# Seminar notes: redesigning a nanobody loop against a PqqD family protein

## The surface and the starting binder

The target is a PqqD family protein from Dyadobacter, and the binder covers a face where a strand meets two helical segments. The strand runs from the target's Gly26 to Leu31. Beside it lies a greasy patch that includes Val34, Ile38, Trp39, Leu74 and Leu78, and acidic residues Asp70, Asp77 and Glu81 sit around it.

Target sequence: MKYQLTSDQISSKVAGETVILNHNKGAYFGLDEVGVLIWDTLEKGPQTIDSLCDVVTQTYDVDMDTCKEDIDSLLKDLISEKLVEEIK

Starting nanobody: QVQLQESGGGLVQAGGSLRLSCAASGSLLKFYSVGWYRQAPGKQRELVAHSLSDGSTNYADSVKGRFTISRDNAKNTVYLQMNSLKPEDTAVYYCNAEKRFKMGFSINYWGQGTQVTVSS

Predicted structure:
């Protein structure tokens, strides 16, 4: 299963933090350092849970099984918020 | 997806009271940290009151003892009761709902704001 960003958002940096504005919904998404890494990776194109976890675990000291669970949970939440969509 | 609509603002004399409402649609506010913020002309938006999802509350020092935040989960609504209003409370009041996701993401929803004007 691959995941990609939807086309509904604009991102920018505010005071050193990345802020994602979903223009059509009045929502702001905030990202800490891990979040920025994940977002930047998704901006490059479609990703799998495995490829996102590879990127995260190369930079941060996090257990791979925990990373996969947390990335899966994040992607479900981002799909619910229509920031991310599934593709085959 | 959460849409927030504030209401209850208006013109009031100093010493008076107002109750602001923040009604939500699209999701249940009980899962969010909900706050009231205000912005006076030429000033930065500031936190007034915060109701965390665990039920705890926090207030700015300038409003402690005068303002009370509360929730009515059955109506999916959060309130700000404002008593003993002062001219310095004049501002646009905004409702905010925040939820934290895994891996360093959070989402904030904002309403359009309601004007509160306190005359001396």
């Amino acid at each position: 299963m691959k995941y990609q960003l939807t086309s509904d958002q604009i991102s920018s940096k505010v005071a050193g933090e990345t802020v994602i504005l979903n223009h059509n919904k009045g929502a702001y998404f905030g990202l800490d350092e891990v979040g920025v890494l994940i977002w930047d990776t998704l901006e490059k194109g479609p990703q799998t849970i495995d490829s996102l976890c590879d990127v995260v675990t190369q930079t941060y000291d996090v257990d791979m099984d925990t990373c996969k669970e947390d990335i899966d949970s994040l992607l479900k939440d981002l799909i619910s918020e229509k920031l991310v969509e599934e593709i085959k | 997806q959460v849409q927030l609509q504030e209401s209850g603002g208006g013109l009031v004399q100093a010493g008076g009271s107002l109750r602001l409402s923040c009604a939500a649609s699209g999701s249940l506010l009980k899962f969010y940290s909900v706050g009231w913020y205000r912005q006076a002309p030429g000033k930065q938006r500031e936190l007034v009151a915060h109701s965390l999802s665990d039920g705890s509350t926090n207030y700015a020092d300038s409003v402690k003892g005068r303002f009370t935040i509360s929730r009515d989960n059955a109506k999916n609504t959060v309130y700000l009761q404002m008593n003993s209003l002062k001219p310095e409370d004049t501002a646009v009041y905004y409702c905010n709902a925040e939820k934290r996701f895994k891996m360093g993401f959070s989402i904030n929803y904002w309403g359009q704001g309601t004007q509160v004007t306190v005359s001396s």

Numbering is sequential along each chain, not an antibody scheme.

In the starting model, the binder's third loop (CDR3) did most of the work. Its backbone paired with the target at Tyr28, Gly30, Asp32 and Gly35. Binder Phe105 and Met103 filled the greasy patch, Phe101 lay across Leu74 and Leu78, and Lys102 formed a salt bridge with Asp70. Tyr109 reached Glu81.

Everything that follows was computed: the structures and the verdicts alike came from modelling, and no assay stood behind either.

## Tryptophan in place of Tyr32

This mutant put a larger aromatic ring in the first loop (CDR1), and its predicted affinity was about the same as the parent's. Tyr32 had only grazed the target's Glu81, and Trp32 made no lasting contact. A side chain at the rim probably had little to lose. The parent stayed as it was.

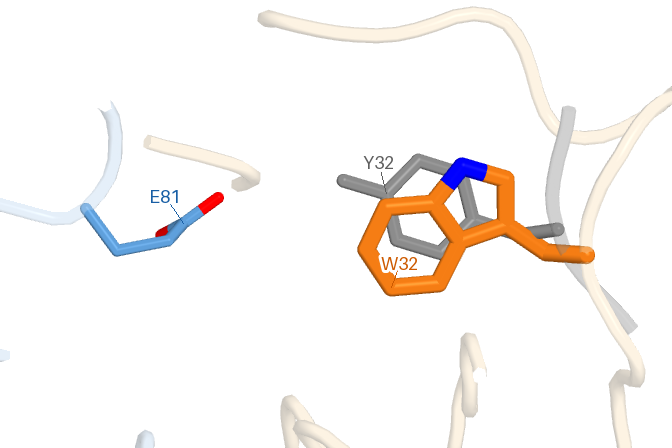
Tryptophan in place of Tyr32, with the old side chain gray, the new one orange and the target's Glu81 blue. Each close-up shows one of several predicted models, with close polar atoms joined by dashes; the description keeps to bonds found in a majority of the models.

## Glutamate in place of Lys102, tyrosine in place of Met103, valine in place of Phe105

With these three replacements together, the modelled interaction got weaker, and the parent was kept. Lys102 had paired with the target's Asp70, while Met103 and Phe105 had packed into the greasy patch. The mutant's loop could not be placed reliably. Glu102 would bring a negative charge towards Asp70, a likely source of repulsion, but the three effects were not separated.

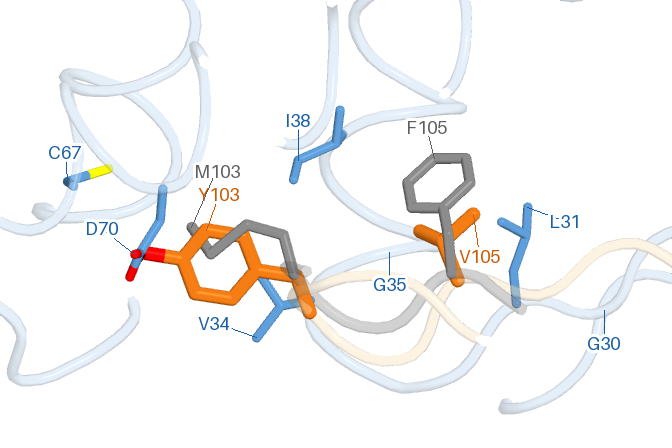
Tyrosine in place of Met103 and valine in place of Phe105, near the target's Leu31, Val34, Ile38 and Asp70.

## Glutamate in place of Phe101

The mutant was less likely to bind, by the model, so the parent did not change. Phe101 had packed on the target's Phe29, Leu74, Asp77, Leu78 and Glu81. Glu101 gave up that packing and left its negative charge close to Asp77, where repulsion probably hurt.

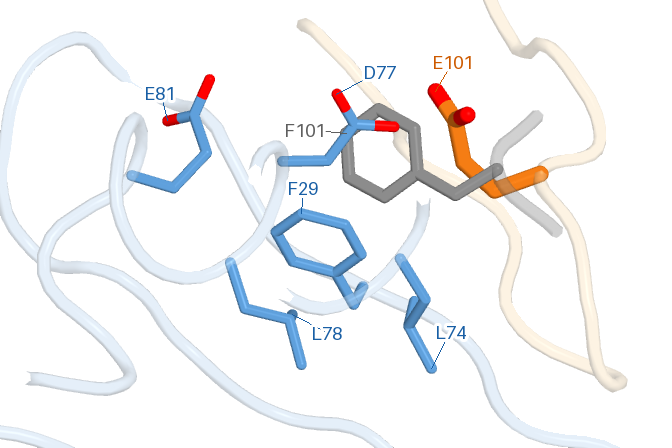
Glutamate in place of Phe101, beside the target's Leu74, Asp77, Leu78 and Glu81.

## Serine in place of Leu52, aspartate in place of Arg100, histidine in place of Asn108

Predicted affinity held level for this triple mutant, and the parent went on unchanged. Neither residue 52, in the second loop, nor residue 100 had a steady contact before or after. At 108 the backbone hydrogen bond with the target's Tyr28 survived, and His108 also packed on that ring. Keeping the backbone pairing may explain why the change was tolerated.

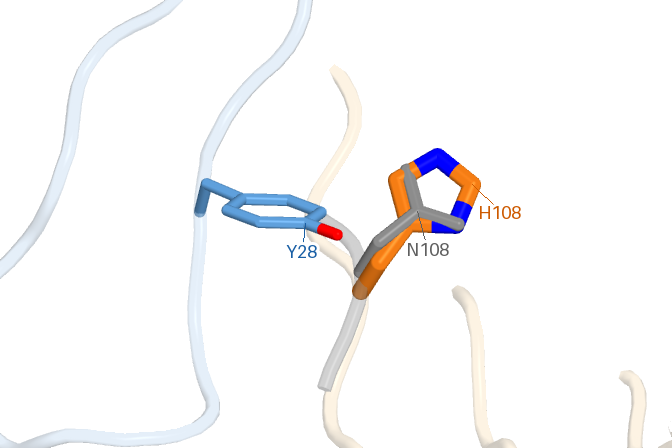
Histidine in place of Asn108, next to the target's Tyr28.

## Asparagine in place of Phe105

This single replacement made the modelled interaction much weaker, and the parent remained. Phe105 had packed on the target's Leu31, Gly35, Ile38, Trp39, Leu74 and Leu78. With Asn105, no dependable placement emerged. A small polar amide is a poor match for so greasy a pocket, which is the likely reason.

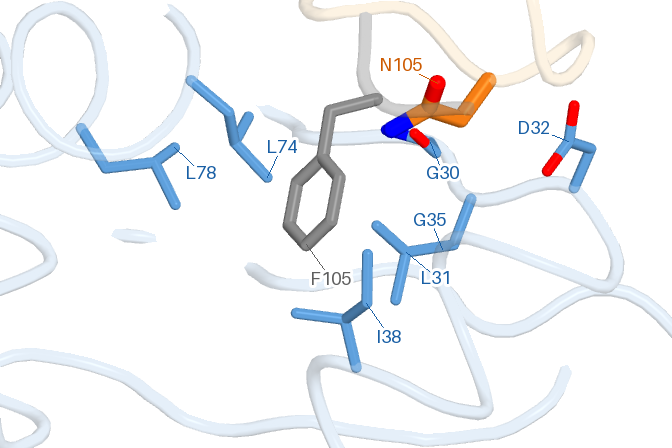
Asparagine in place of Phe105, the mutant laid onto the parent's pose, with the target's Leu31, Ile38, Leu74 and Leu78.

## Alanine in place of Phe101, valine in place of Lys102

The double mutant was far less likely to bind, by the model, and was not carried forward. The parent's Phe101 covered the target's Leu74 and Leu78, and its Lys102 paired with Asp70. The model was unsure where either new side chain went. Both were smaller and one had lost a charge, so lost packing and lost charge pairing are both plausible causes.

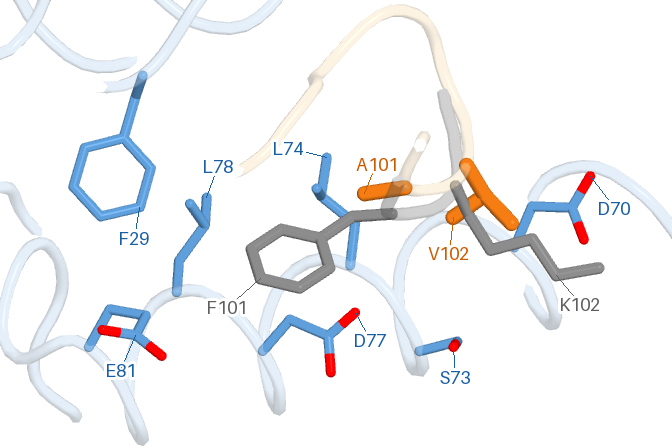
Alanine in place of Phe101 and valine in place of Lys102, near the target's Asp70, Leu74, Asp77 and Leu78.

## Glutamate in place of Ser106, tryptophan in place of Tyr109

Predicted affinity was lower for this pair, and the parent stood. Residue 106 kept its backbone pairing with the target's Gly30. Trp109 still packed on Ala27 but lost the hydrogen bond that Tyr109 had made to Glu81. That loss may have contributed, though Glu106 cannot be ruled out.

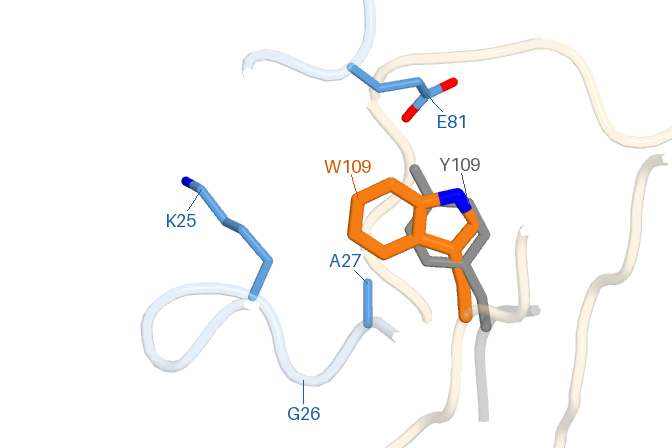
Tryptophan in place of Tyr109, by the target's Lys25, Ala27 and Glu81.

## Valine in place of Tyr32, histidine in place of Met103, leucine in place of Ser106

By the model, this triple mutant interacted much more weakly, and the parent was retained. Met103 had packed on the target's Val34, Ile38, Val56, Asp70 and Ile71, and Ser106 had paired through its backbone with Gly30. None of the three new residues settled into a trustworthy position. His103 is more polar than methionine and may suit that patch poorly, but no single replacement can be blamed.

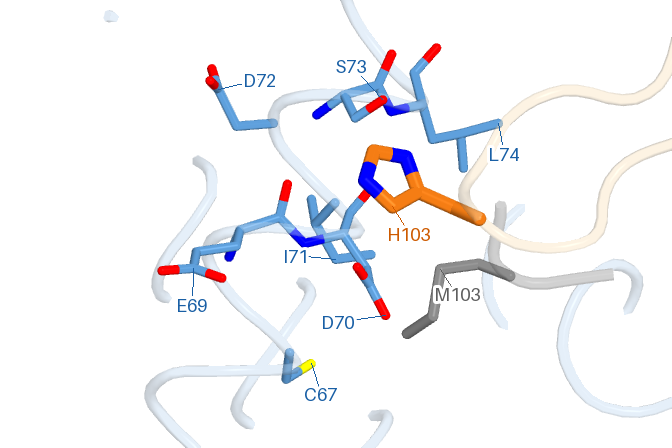
Histidine in place of Met103, the mutant laid onto the parent's pose, with the target's Cys67, Asp70, Ile71 and Leu74.

## Glutamine in place of Asn108

Here the modelled interaction got stronger, and Gln108 became part of the new parent. The backbone hydrogen bond with the target's Tyr28 was present before and after. The only other recorded change was a loss: binder Gln1 no longer packed on Lys25. The contacts therefore do not account for the gain.

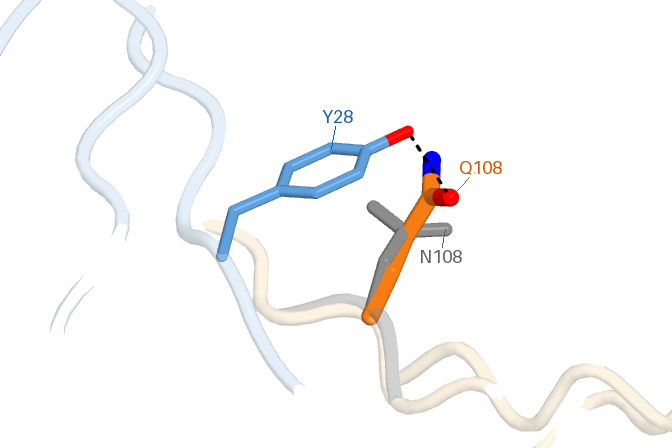
Glutamine in place of Asn108, beside the target's Tyr28.

## Leucine in place of Lys99

This mutant had much lower predicted affinity, so the parent with Gln108 was kept. Lys99 had no steady contact to lose, yet the mutant's pose was unreliable. The contacts do not explain the drop; losing a positive charge near an acidic surface is one possibility.

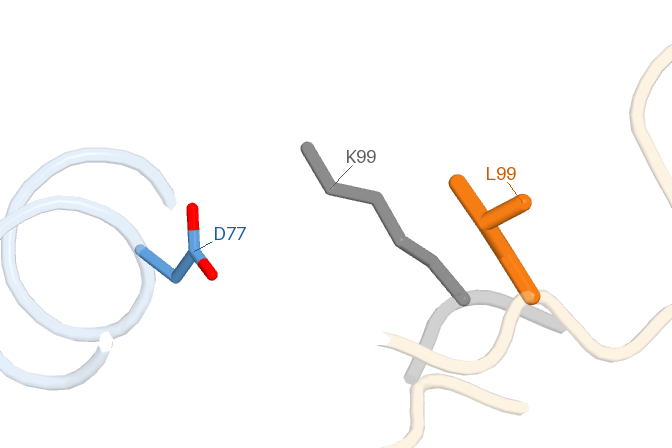
Leucine in place of Lys99, with the target's Asp77.

## Proline in place of Lys102

The mutant was less likely to bind, by the model, and the parent was unaltered. Pro102 still packed on the target's Asp70, but the salt bridge was gone. Since proline carries no positive charge, the missing attraction is a reasonable explanation.

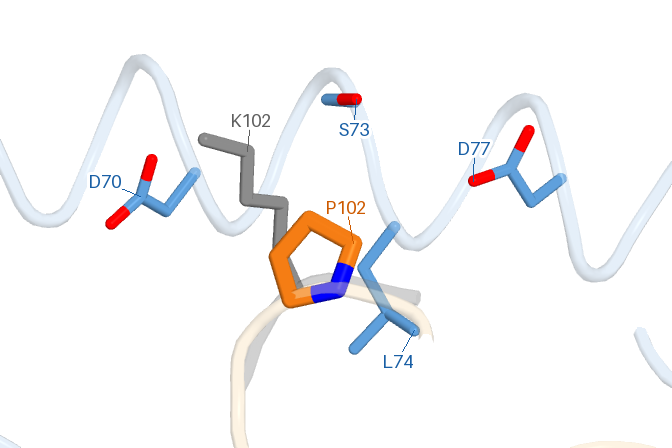
Proline in place of Lys102, near the target's Asp70, Ser73, Leu74 and Asp77.

## Tryptophan in place of Phe105

On its own, this replacement weakened the modelled interaction, and Phe105 stayed in the parent. The whole pose shifted. Trp105 packed on the target's Val34, Gly35, Ile38 and Leu74 and gained a hydrogen bond to Asp70, but contacts with Leu31, Trp39 and Leu78 were lost. Phe101 also came away from Asp77, Leu78 and Glu81. The larger ring may not have fitted this version of the loop.

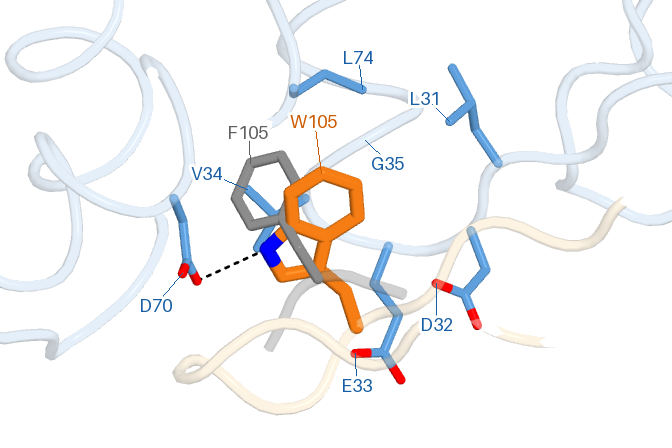
Tryptophan in place of Phe105, the old binder laid onto the new pose, with the target's Leu31, Val34, Asp70 and Leu74.

## Tryptophan in place of Phe105, valine in place of Ile107, glycine in place of Gln108

Together these replacements made the modelled interaction much stronger, and all three passed into the new parent. Trp105 now packed on the target's Leu21, Phe29, Leu31, Gly35, Trp39, Leu74, Leu78 and Leu83. Val107 kept Phe29 but dropped Glu81, and Gly108 kept the backbone pairing with Tyr28. Binder Asn96 and Glu98 gained hydrogen bonds to Tyr28. Trp105 alone had done worse, so its companions seem to have mattered; whether one or both did is unknown.

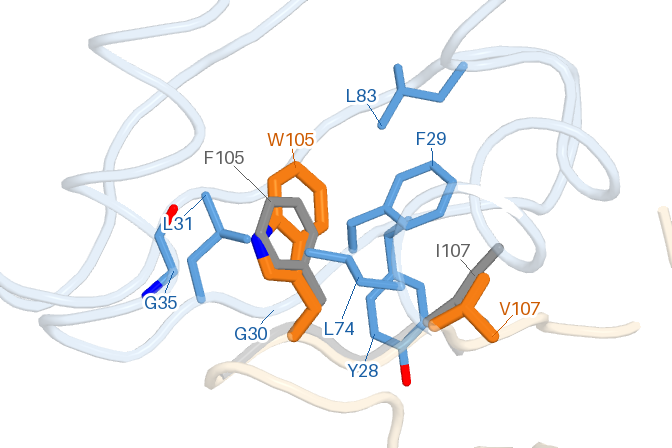
Tryptophan in place of Phe105 and valine in place of Ile107, among the target's Phe29, Leu31, Leu74 and Leu83.

## Serine in place of Asn96, arginine in place of Gly104, valine in place of Gly108

This mutant was far less likely to bind, by the model, and the parent was left alone. Asn96 had hydrogen-bonded to the target's Tyr28, while Gly104 and Gly108 had paired through their backbones with Asp32 and Tyr28. The mutant gave no dependable arrangement. Arginine's bulk at 104 may have disturbed the loop, but the three changes were never tested apart.

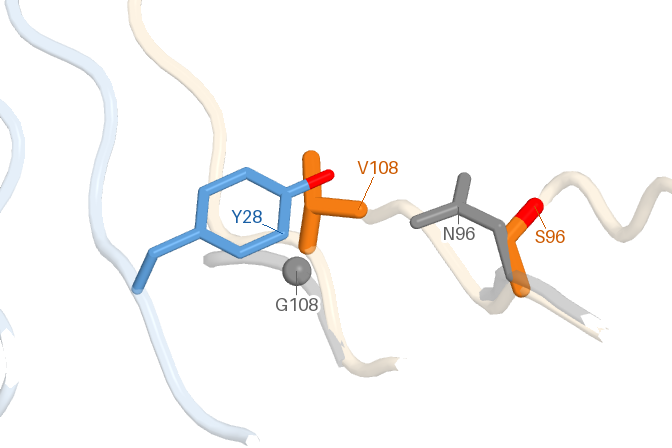
Valine in place of Gly108 and serine in place of Asn96, the mutant laid onto the parent's pose, at the target's Tyr28.

## Histidine in place of Tyr32, histidine in place of Val107, tryptophan in place of Tyr109

Predicted affinity fell a long way, and the parent was kept. Yet His107 gained hydrogen bonds to the target's Asp77 and Glu81, and Trp109 kept one to Glu81. Meanwhile Phe101 lost Leu78 and Glu81, and Met103 lost Val34. The added polar contacts evidently did not compensate in the model, and the contact list alone does not settle why.

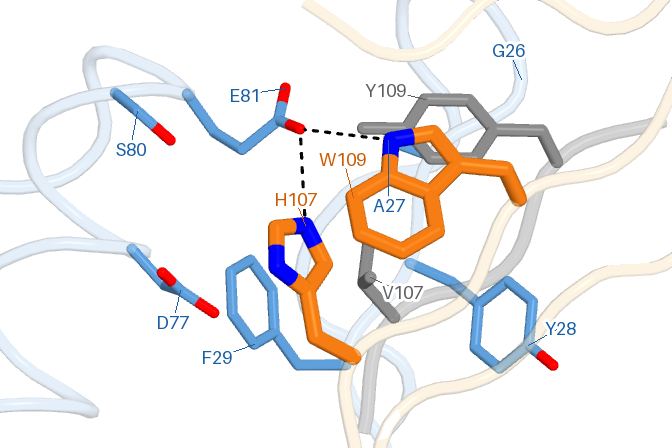
Histidine in place of Val107 and tryptophan in place of Tyr109, near the target's Ala27, Phe29, Asp77 and Glu81.

## Aspartate in place of Leu28, leucine in place of Phe101

The pair raised predicted affinity, and both replacements were carried forward. Asp28, in the first loop, touched nothing steadily, just like Leu28. Leu101 kept the target's Leu74 and Asp77 but gave up Leu78 and Glu81. Elsewhere, Ser106 added a side-chain hydrogen bond to the backbone of Gly30, and Val107 packed on Glu81. Those gains may have helped, but the two replacements were not separated.

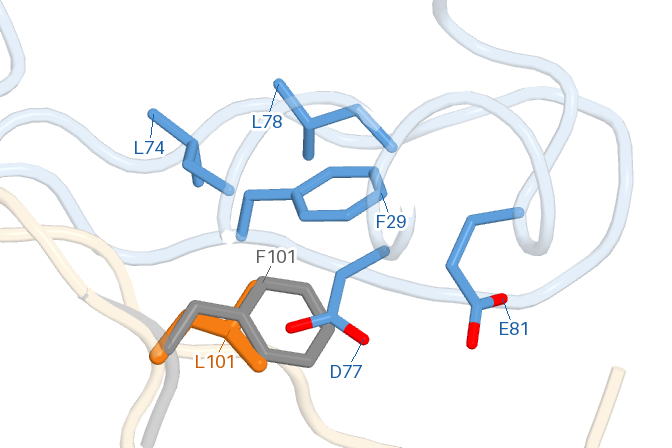
Leucine in place of Phe101, with the target's Phe29, Leu74, Asp77 and Leu78.

## Tyrosine in place of Lys102, arginine in place of Met103, aspartate in place of Trp105

This mutant's modelled interaction was much weaker, and the parent did not move. Met103 had packed on the target's Val34, Ile38, Cys67, Asp70 and Ile71, and Trp105 had filled the neighbouring greasy pocket. No convincing placement survived. Putting charges at 103 and 105, against a largely nonpolar surface, probably carried a heavy cost, though the shares are unknown.

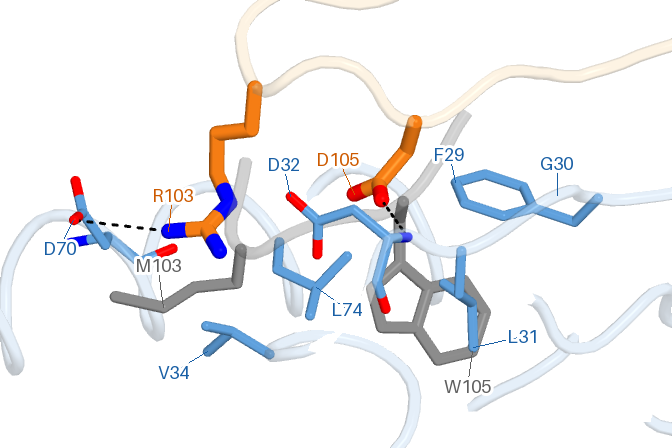
Aspartate in place of Trp105 and arginine in place of Met103, near the target's Phe29, Leu31, Val34 and Leu74.

## Leucine in place of Trp105

With this one replacement, the mutant became far less likely to bind, by the model, and Trp105 stayed. Leu105 still packed on the target's Phe29, Leu31, Leu74 and Leu78. It lost Leu21, Gly35, Trp39 and Leu83, along with the side-chain hydrogen bond to the backbone of Gly35. Leucine is greasy but smaller, so it probably left part of the pocket unfilled.

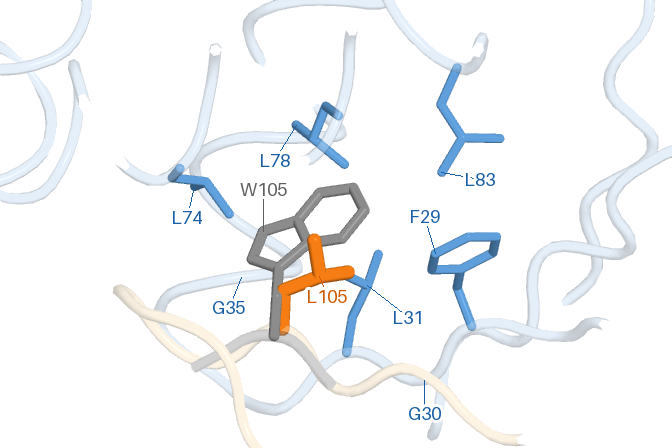
Leucine in place of Trp105, among the target's Leu31, Gly35, Leu74, Leu78 and Leu83.

## Phenylalanine in place of Trp105, isoleucine in place of Val107, histidine in place of Gly108

Predicted affinity was much lower for this triple mutant, and it was set aside. Phe105 gained the target's Ile38 but lost Leu21, Phe29, Leu83 and the hydrogen bond to Gly35. Ile107 kept its packing, and His108 kept the backbone pairing with Tyr28. Asn96 and Glu98, however, lost their hydrogen bonds to Tyr28. The smaller ring at 105 may have contributed, but the trio was tested only as a set.

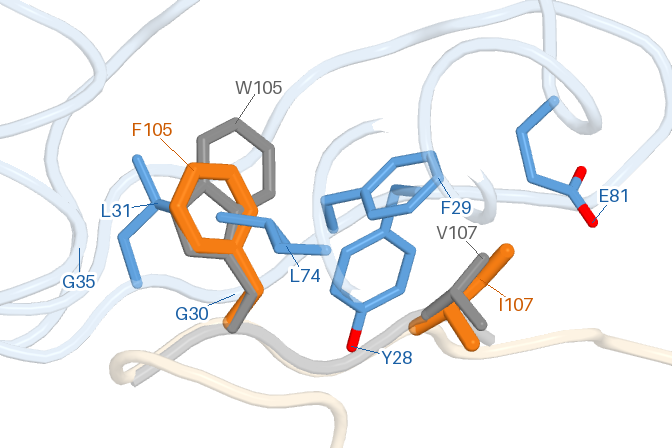
Phenylalanine in place of Trp105 and isoleucine in place of Val107, with the target's Phe29, Leu31, Leu74 and Glu81.

## The best design

The best design overall was the parent of that last mutant. It differed from the start by Asp28, Leu101, Trp105, Val107 and Gly108, and its predicted affinity was far higher than the starting binder's.

Final nanobody: QVQLQESGGGLVQAGGSLRLSCAASGSDLKFYSVGWYRQAPGKQRELVAHSLSDGSTNYADSVKGRFTISRDNAKNTVYLQMNSLKPEDTAVYYCNAEKRLKMGWSVGYWGQGTQVTVSS

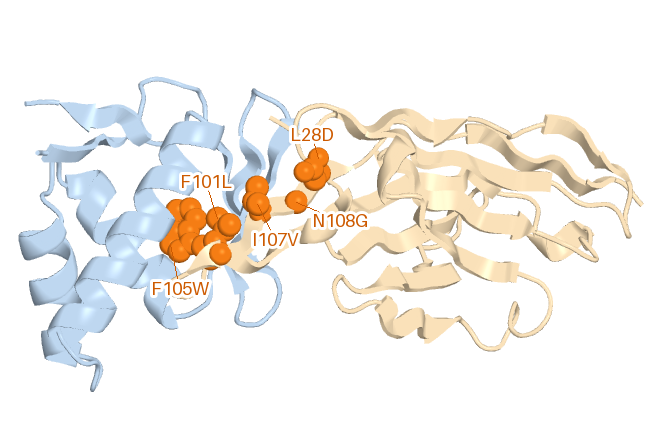
The whole final complex, target pale blue and binder pale orange, with the side chains that differ from the start as orange spheres.

## What this target wants from a binder

The predictions favor a third loop that pairs with the target's strand through its backbone and buries a large aromatic side chain at 105. In the final setting tryptophan was preferred there, and leucine was clearly worse. The same tryptophan did worse before 107 and 108 changed, so these positions are best designed together. Asparagine at 105 is one to avoid, and aspartate fared badly in company.

At 103, methionine suits the patch around the target's Val34, Ile38 and Ile71. Tyrosine, histidine and arginine all appeared in weaker mutants, though never alone. At 102, the predictions favor lysine facing Asp70: proline alone was worse, and glutamate, valine and tyrosine did poorly in combinations. Lysine at 99 also looks worth keeping, for reasons the contacts do not show.

At 101, a greasy side chain fits against Leu74. Phenylalanine and leucine both served, while glutamate, near Asp77, did not. Tyrosine at 109 looks the safer choice for reaching Glu81, since tryptophan appeared only in weaker mutants, always with other changes.

Position 108 accepted several side chains while its backbone pairing with Tyr28 held, and glycine sits in the best design. Glycine at 104 is prudent to keep, although arginine was tried there only alongside other changes. Above all, the predictions caution against negative charge near the target's acidic residues and against polar or undersized groups in its greasy pocket.